Shaping an antibody against ribosomal protein L29

Our starting design is an antibody Fv that sits across a loop and the following helix of 50S ribosomal protein L29 from Planctomycetota. Every structure and binding change here is computed, not measured.

Target: MNLQSIPELENTRRKLSELEEAYTAAAERSFANAHIREATLTSLRELINQLKEEIARYEAHQPARREAARP

Starting design: VH: QVQLVQSGAEVKKPGASVKVSCKASGYTSLTDIINWMRQAPGQGLEWMGWIVTVNAKATYADKFQGRVTFTLDTSISTAYMELSRLRSDDTAVYYCAREEYLEENEVDVILIWGQGTLVTVSS VL: DVVMTQSPLSLPVTLGQPASISCRSSQSLVDSNGDNLLHWYLQKPGQSPQLLIYLASNRLSGVPDRFSGSGSGTDFTLKISRVEAEDVGVYYCMQDFESPLTFGQGTKLEIK

Co-folded model of the target and the binder:
Amino acid sequence: MNLQSIPELENTRRKLSELEEAYTAAAERSFANAHIREATLTSLRELINQLKEEIARYEAHQPARREAARP
Amino acid sequence: QVQLVQSGAEVKKPGASVKVSCKASGYTSLTDIINWMRQAPGQGLEWMGWIVTVNAKATYADKFQGRVTFTLDTSISTAYMELSRLRSDDTAVYYCAREEYLEENEVDVILIWGQGTLVTVSS
Amino acid sequence: DVVMTQSPLSLPVTLGQPASISCRSSQSLVDSNGDNLLHWYLQKPGQSPQLLIYLASNRLSGVPDRFSGSGSGTDFTLKISRVEAEDVGVYYCMQDFESPLTFGQGTKLEIK
């Protein structure tokens, strides 16, 4: 998904922070079921990486133009 | 605390599809895993697969690969199972069930089950 | 796939007497932490399955202490010390050691 606005960027950054906290919490749990651990951590990692890419793409496309009028 | 409420019974003809819903009420987590099982009349339980709710990533048992799809609508806390190209031996009660983390033993286990949905496939 | 084999498949029992159900897996269910990933469920007539015992021997909170689980590796046993009328139903062992998750065939417990 391509981010189109500052509000979308801010929502995506907030979601990313929540997911990174969830990943850390899940990774610190002791898991008796290795395949459940793998499913959970893999799903979190995939979405985290997707959001990081979306943010990086937004910032690379319009860093100067959209931010020119801001402090 | 958490309940899973499934959609009502369905009667289908061979070749059709069915979509069963499973609505979660109460507390839910970003990393919930929803399992789907079925039980043919007078038979045992059979695992169909699961879906990880955070990114809607589904895993299907090989037997159902290509015929079953798991989806989510997170806005209404509902999981769906759709089974296509139905045949008479797909007649079963279909269950959704959620993993729960039991902190004392640090293990996830299937604990919370929906009430089941009877799907009858007959000509 | 891990094959789960229960015996007996039919278990008529006299009220107040003990019952024992065996579950054997086609491979070890012991994970890297030393836990046996084997769980017991009861499906009472007309109901969804309910968890009784997890990790082979841990009784879920609220399950009567007349239920106990034991075993390790490939051989597991569920015991009911004194069967009551409310214990009627089908008992399943289930492994979640590896995908696909698999159940035993079920043991139907009835009062004779």

H: and L: mark the antibody's heavy and light chains, target residues carry no prefix, and numbering runs sequentially along each chain. Heavy-chain loops CDR-H1 and CDR-H2 lie along the target helix from His35 to Glu46, while CDR-H3 and the light chain meet its first turn and the loop from Arg29 to Asn33. Each mutant is compared with the working design, our best so far.

L:Asp96, in CDR-L3, hydrogen-bonds to Asn33 and, through its backbone, to His35. Does L:Asp96→Ala give the target a stronger partner? No, a weaker one is predicted. No reliable pose emerges, but alanine cannot make the side-chain bond, which may be the cost.

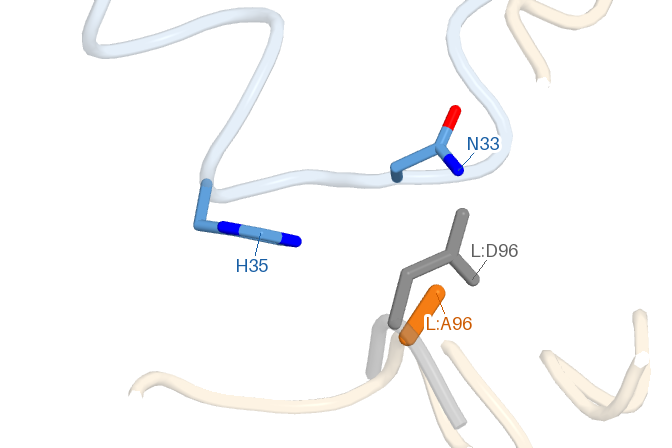
L:Asp96→Ala laid onto the earlier design's pose, with the old side chain gray, the new one orange, and target Asn33 and His35 blue. Dashes in these pictures mark polar contacts in a single prediction; the text counts only contacts that most of the models share.

H:Glu106, in CDR-H3, rests against Ser30. True or false: with H:Glu106→Ser, the antibody no longer binds as well? False; predicted binding is about the same. Serine keeps the contact and adds a backbone-to-backbone bond with Ala32, so the long acidic side chain seems dispensable.

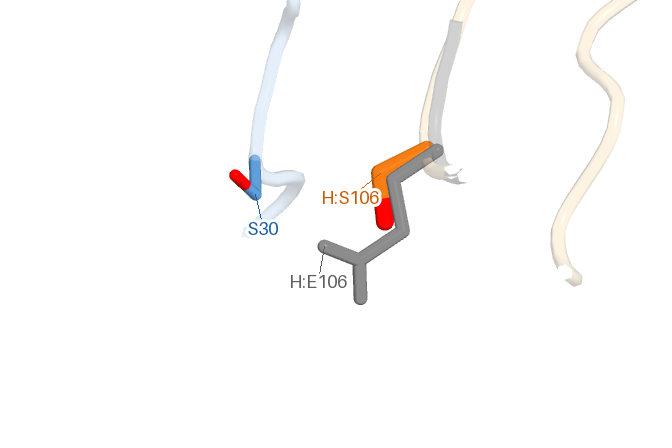
H:Glu106→Ser beside target Ser30.

H:Asn55, in CDR-H2, hydrogen-bonds to both the side chain and backbone of Ser43. Does the H:Asn55→Asp mutant bind less well? Yes, the model says so. Its pose is uncertain, but aspartate lacks the amide's hydrogen-bond donor and may be repelled by nearby Glu46.

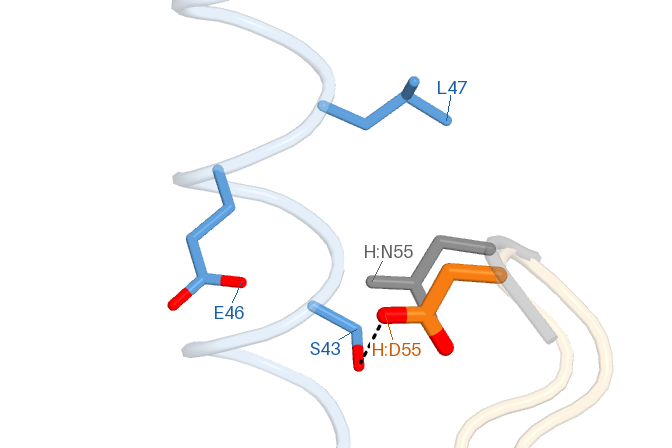
H:Asn55→Asp with target Ser43, Glu46 and Leu47.

Return to L:Asp96 and its bonds to Asn33 and His35. Is L:Asp96→Asn an improvement? No, a predicted regression, with no dependable pose. Asparagine keeps the size but drops the charge, suggesting that shape alone is insufficient.

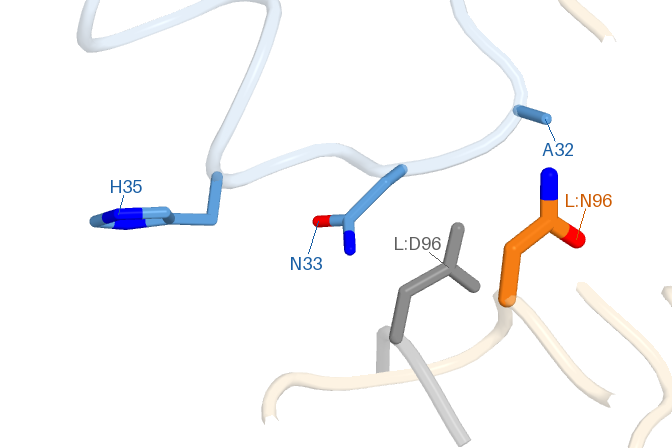
L:Asp96→Asn with target Ala32, Asn33 and His35.

H:Val54, in CDR-H2, nestles against Ser43 and Leu44. Would you expect H:Val54→Ile to make a stronger partner? The prediction is a weaker one. The mutant cannot be placed reliably, though the extra carbon may crowd the helix.

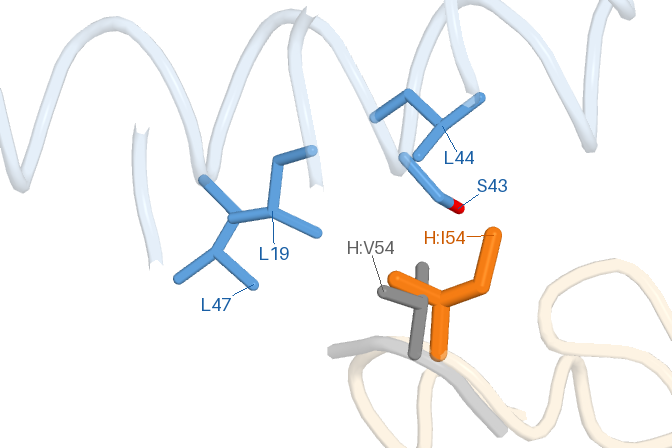
H:Val54→Ile among target Leu19, Ser43, Leu44 and Leu47.

L:Ser99, in CDR-L3, only grazes His35. True or false: L:Ser99→Leu weakens binding? False; predicted binding improves. Leucine lies against His35, probably offering the ring a broader nonpolar surface. The backbones of L:Asp96 and L:Phe97 gain bonds to Asn33 and His35 respectively, while that of H:Asp108 loses its bond to Asn33. This mutant becomes the working design.

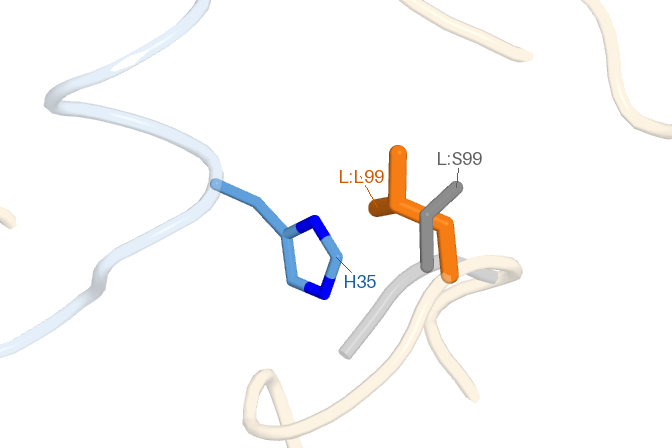
L:Ser99→Leu beside target His35.

Consider H:Val54 again, against Ser43 and Leu44. Does the H:Val54→Leu mutant bind less well? Yes, by the model's estimate. Leucine reaches Leu19 and Leu47 too, but H:Trp50 loses Ala39, and H:Val52 loses Ala39 and Ser43. Extra bulk here seems to lever the neighbours off the helix.

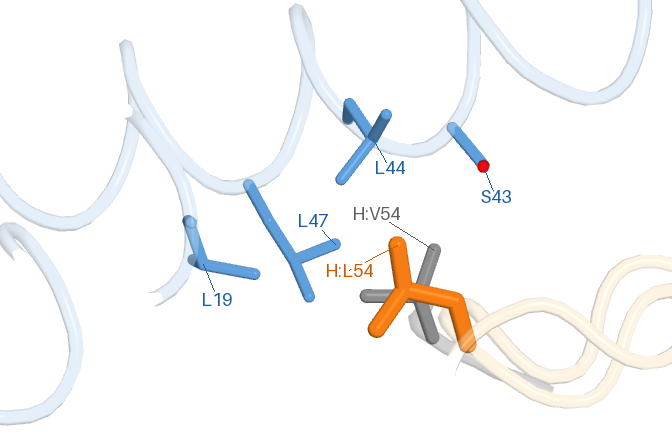
H:Val54→Leu among target Leu19, Ser43, Leu44 and Leu47.

L:Asp96 now holds Asn33 through its backbone. Does L:Asp96→Ser improve binding? No, it is a computed step back. Serine bonds to the backbone of Ala32 and touches Asn33, but H:Glu106 leaves Ser30 and H:Asp108 leaves Ile36. As with alanine and asparagine, the missing charge may be responsible.

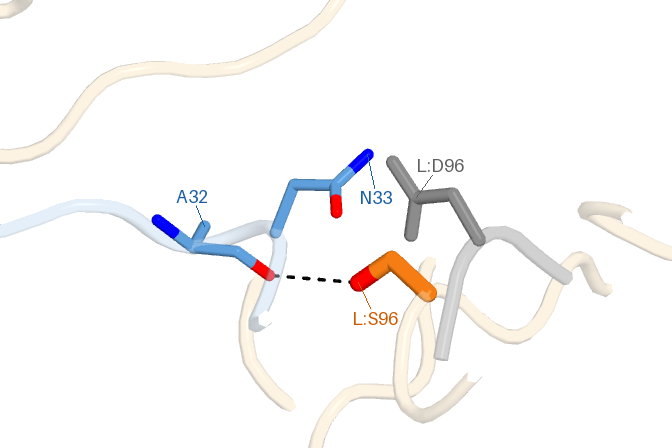
L:Asp96→Ser with target Ala32 and Asn33.

H:Leu30, in CDR-H1, leans on Glu18. Can you tell whether H:Leu30→Ile makes a stronger partner? It makes a roughly equivalent one in the model. Isoleucine merely brushes Leu19 and Ala22, so the Glu18 contact probably contributes little.

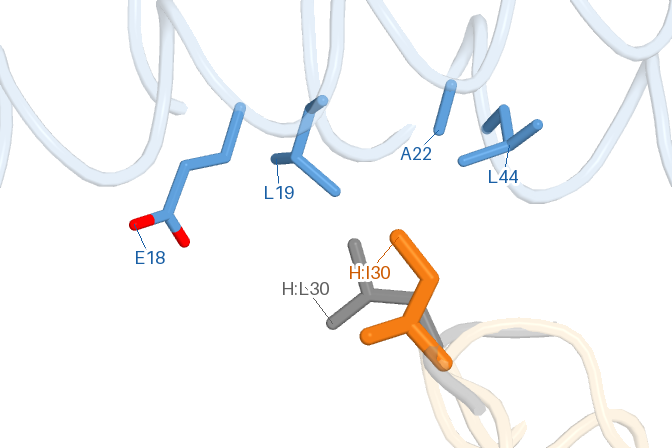
H:Leu30→Ile with target Glu18, Leu19, Ala22 and Leu44.

H:Asp108, in CDR-H3, forms a salt bridge with Arg29 and touches Ile36. True or false: with H:Asp108→Leu, binding falls off? True, and the predicted loss is large. There is no trustworthy pose, but leucine cannot pair with arginine's positive charge, a likely cause.

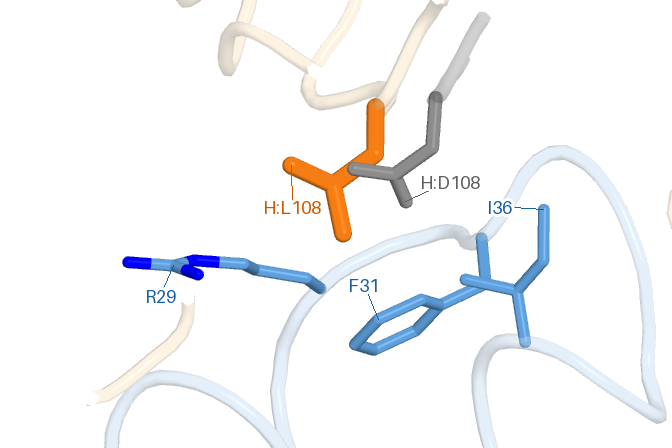
H:Asp108→Leu with target Arg29, Phe31 and Ile36.

H:Val52, in CDR-H2, sits against Ala39 and Ser43. Does the H:Val52→Phe mutant bind less well? Yes, far less well in the prediction. The ring contacts Ala39 and Thr40, but H:Trp50 loses His35 and Ala39, and L:Leu99 loses His35. It apparently wedges open a close-fitting surface.

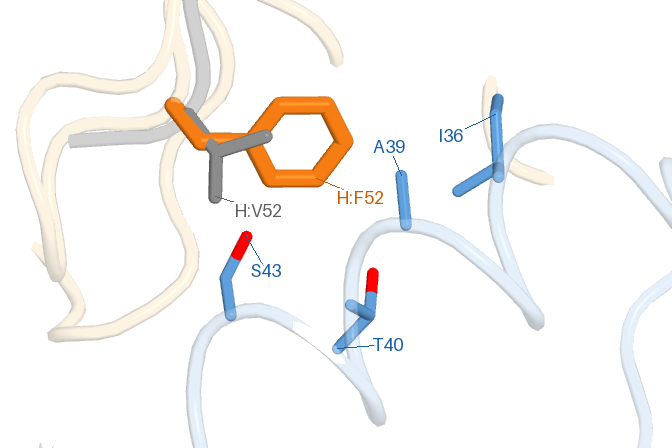
H:Val52→Phe with target Ile36, Ala39, Thr40 and Ser43.

L:Asn33, in CDR-L1, now just skims the target's Phe31 and Ala32. Is L:Asn33→Gln an improvement? No; computed binding hardly moves. Glutamine makes only glancing contact with Ser30 and Phe31, so the longer amide seems to find nothing to hold.

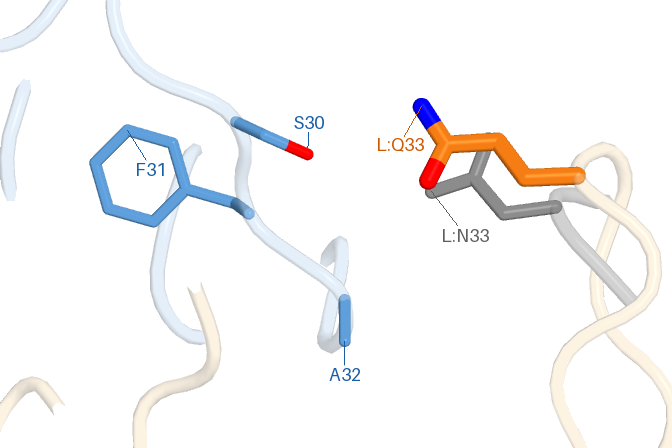
L:Asn33→Gln with target Ser30, Phe31 and Ala32.

Back to H:Asp108, paired with Arg29 and touching Ile36. Does H:Asp108→Ile give the target a stronger partner? No, the model expects a weaker one. Isoleucine meets Phe31 and Ile36, but the salt bridge goes, as does the L:Phe97 bond to His35. Nonpolar contact appears a poor trade for the charge pair.

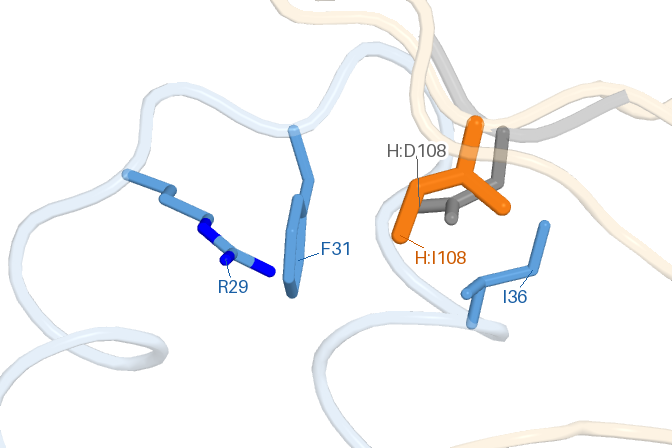
H:Asp108→Ile with target Arg29, Phe31 and Ile36.

Take L:Asp96, with its backbone bond to Asn33. True or false: L:Asp96→Glu costs binding? False; it is predicted to bind about as well, and the bond persists. Of the replacements tried, only the acidic one holds level. That points to charge, although no salt bridge appears to explain why.

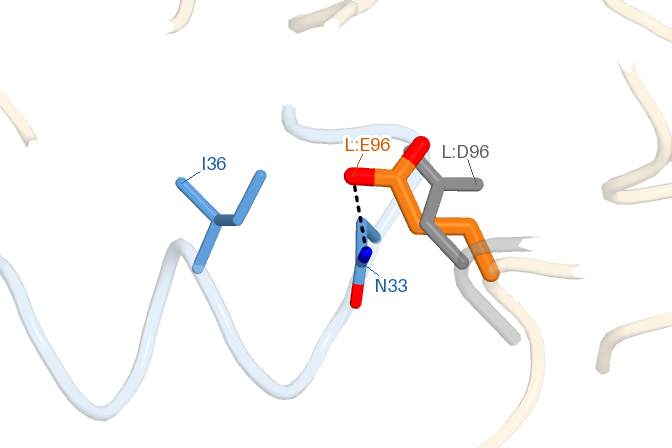
L:Asp96→Glu with target Asn33 and Ile36.

L:Asp35, in CDR-L1, scarcely reaches Ala32. Does the L:Asp35→Thr mutant bind less well? No, about equally in the model. Threonine's contact is just as faint, suggesting that this position is peripheral.

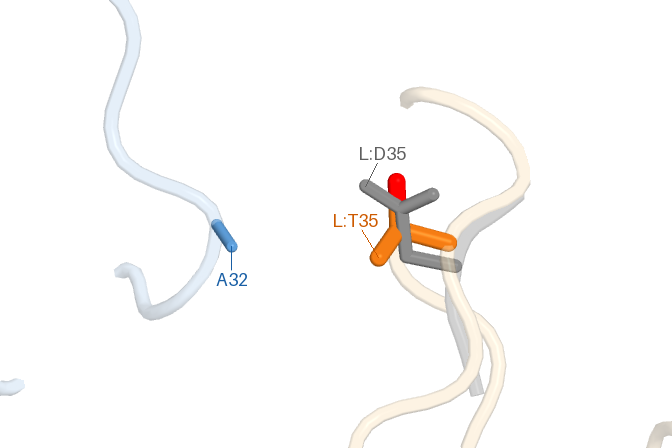
L:Asp35→Thr near target Ala32.

Look again at H:Val52, against Ala39 and Ser43. Is H:Val52→Tyr an improvement? No, a large predicted regression. The pose is unreliable, but tyrosine, like phenylalanine, probably puts a ring where there is no room for one.

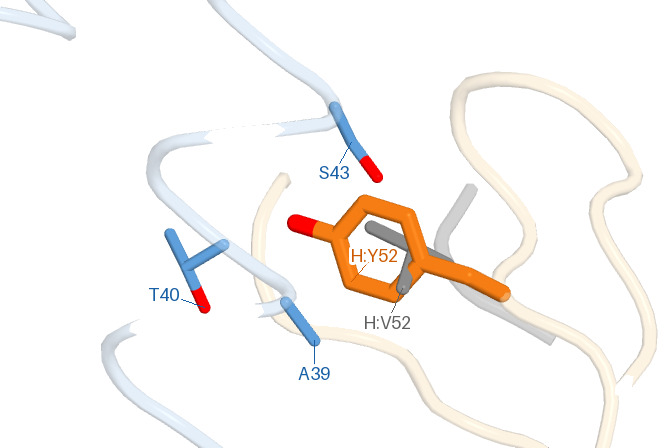
H:Val52→Tyr with target Ala39, Thr40 and Ser43.

H:Glu99, in CDR-H3, presses against Ile36. Does H:Glu99→Ile give the target a stronger partner? Yes, a stronger one is predicted, and the mutation joins the working design. Isoleucine keeps the contact, probably suiting nonpolar Ile36 better than a carboxylate that prefers water. Elsewhere, L:Glu98 gains a hydrogen bond to His35, while H:Ile33 loses touch with Ile36.

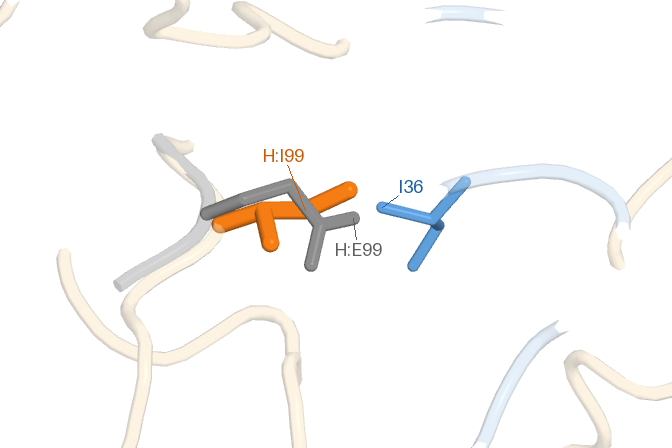
H:Glu99→Ile beside target Ile36.

L:Asp31, in CDR-L1, makes only faint contact with Ala32. True or false: with L:Asp31→Asn, the antibody binds less well? False; it binds better in the model, and this mutation is kept. Asparagine hydrogen-bonds to the backbone of Ala32, plausibly because its amide supplies a donor that aspartate lacks. H:Lys57 also settles against Glu46.

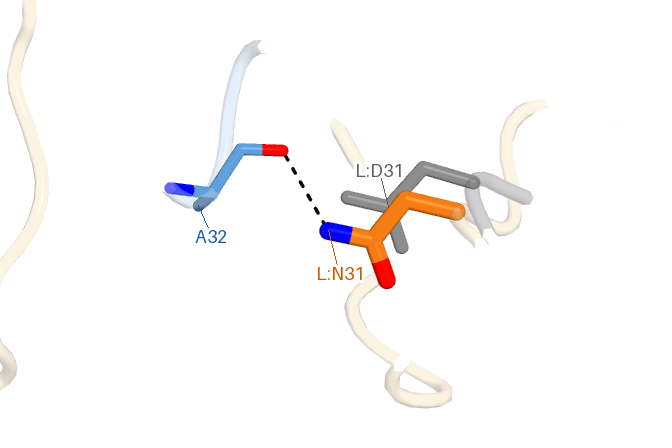
L:Asp31→Asn beside target Ala32.

The best design of the series carries L:Ser99→Leu + H:Glu99→Ile + L:Asp31→Asn. It is predicted to bind far better than the start, and its interface is modelled with confidence.

Final design: VH: QVQLVQSGAEVKKPGASVKVSCKASGYTSLTDIINWMRQAPGQGLEWMGWIVTVNAKATYADKFQGRVTFTLDTSISTAYMELSRLRSDDTAVYYCARIEYLEENEVDVILIWGQGTLVTVSS VL: DVVMTQSPLSLPVTLGQPASISCRSSQSLVNSNGDNLLHWYLQKPGQSPQLLIYLASNRLSGVPDRFSGSGSGTDFTLKISRVEAEDVGVYYCMQDFELPLTFGQGTKLEIK

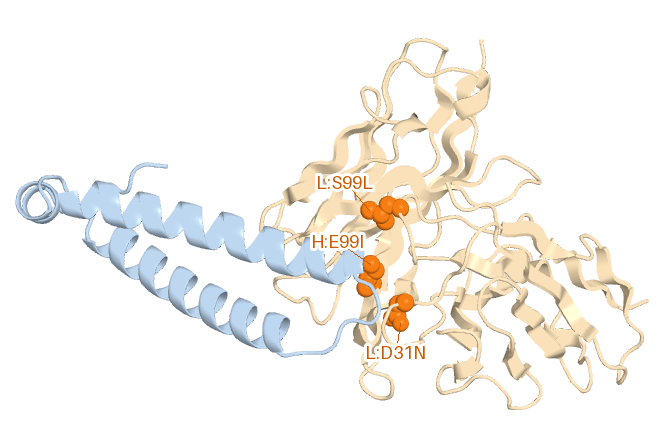
The whole final complex, target pale blue and antibody pale orange, with the side chains that differ from the start as orange spheres.

So what does this target want from a binder? At the start of the helix, the predictions favor nonpolar side chains, with H:Ile99 against Ile36 and L:Leu99 against His35, near the contacts of H:Trp50. Along the loop they favor polar partners: H:Asp108 to pair with Arg29, an amide at L:Asn31 for the backbone of Ala32, and an acid at L:Asp96 beside Asn33. Farther along the helix they favor compact valines at H:Val52 and H:Val54, and the neutral amide of H:Asn55 on Ser43.

The things to avoid, by the same predictions, are an aromatic ring in place of H:Val52, extra bulk at H:Val54, an acid in place of H:Asn55, and loss of the charge at H:Asp108 or L:Asp96.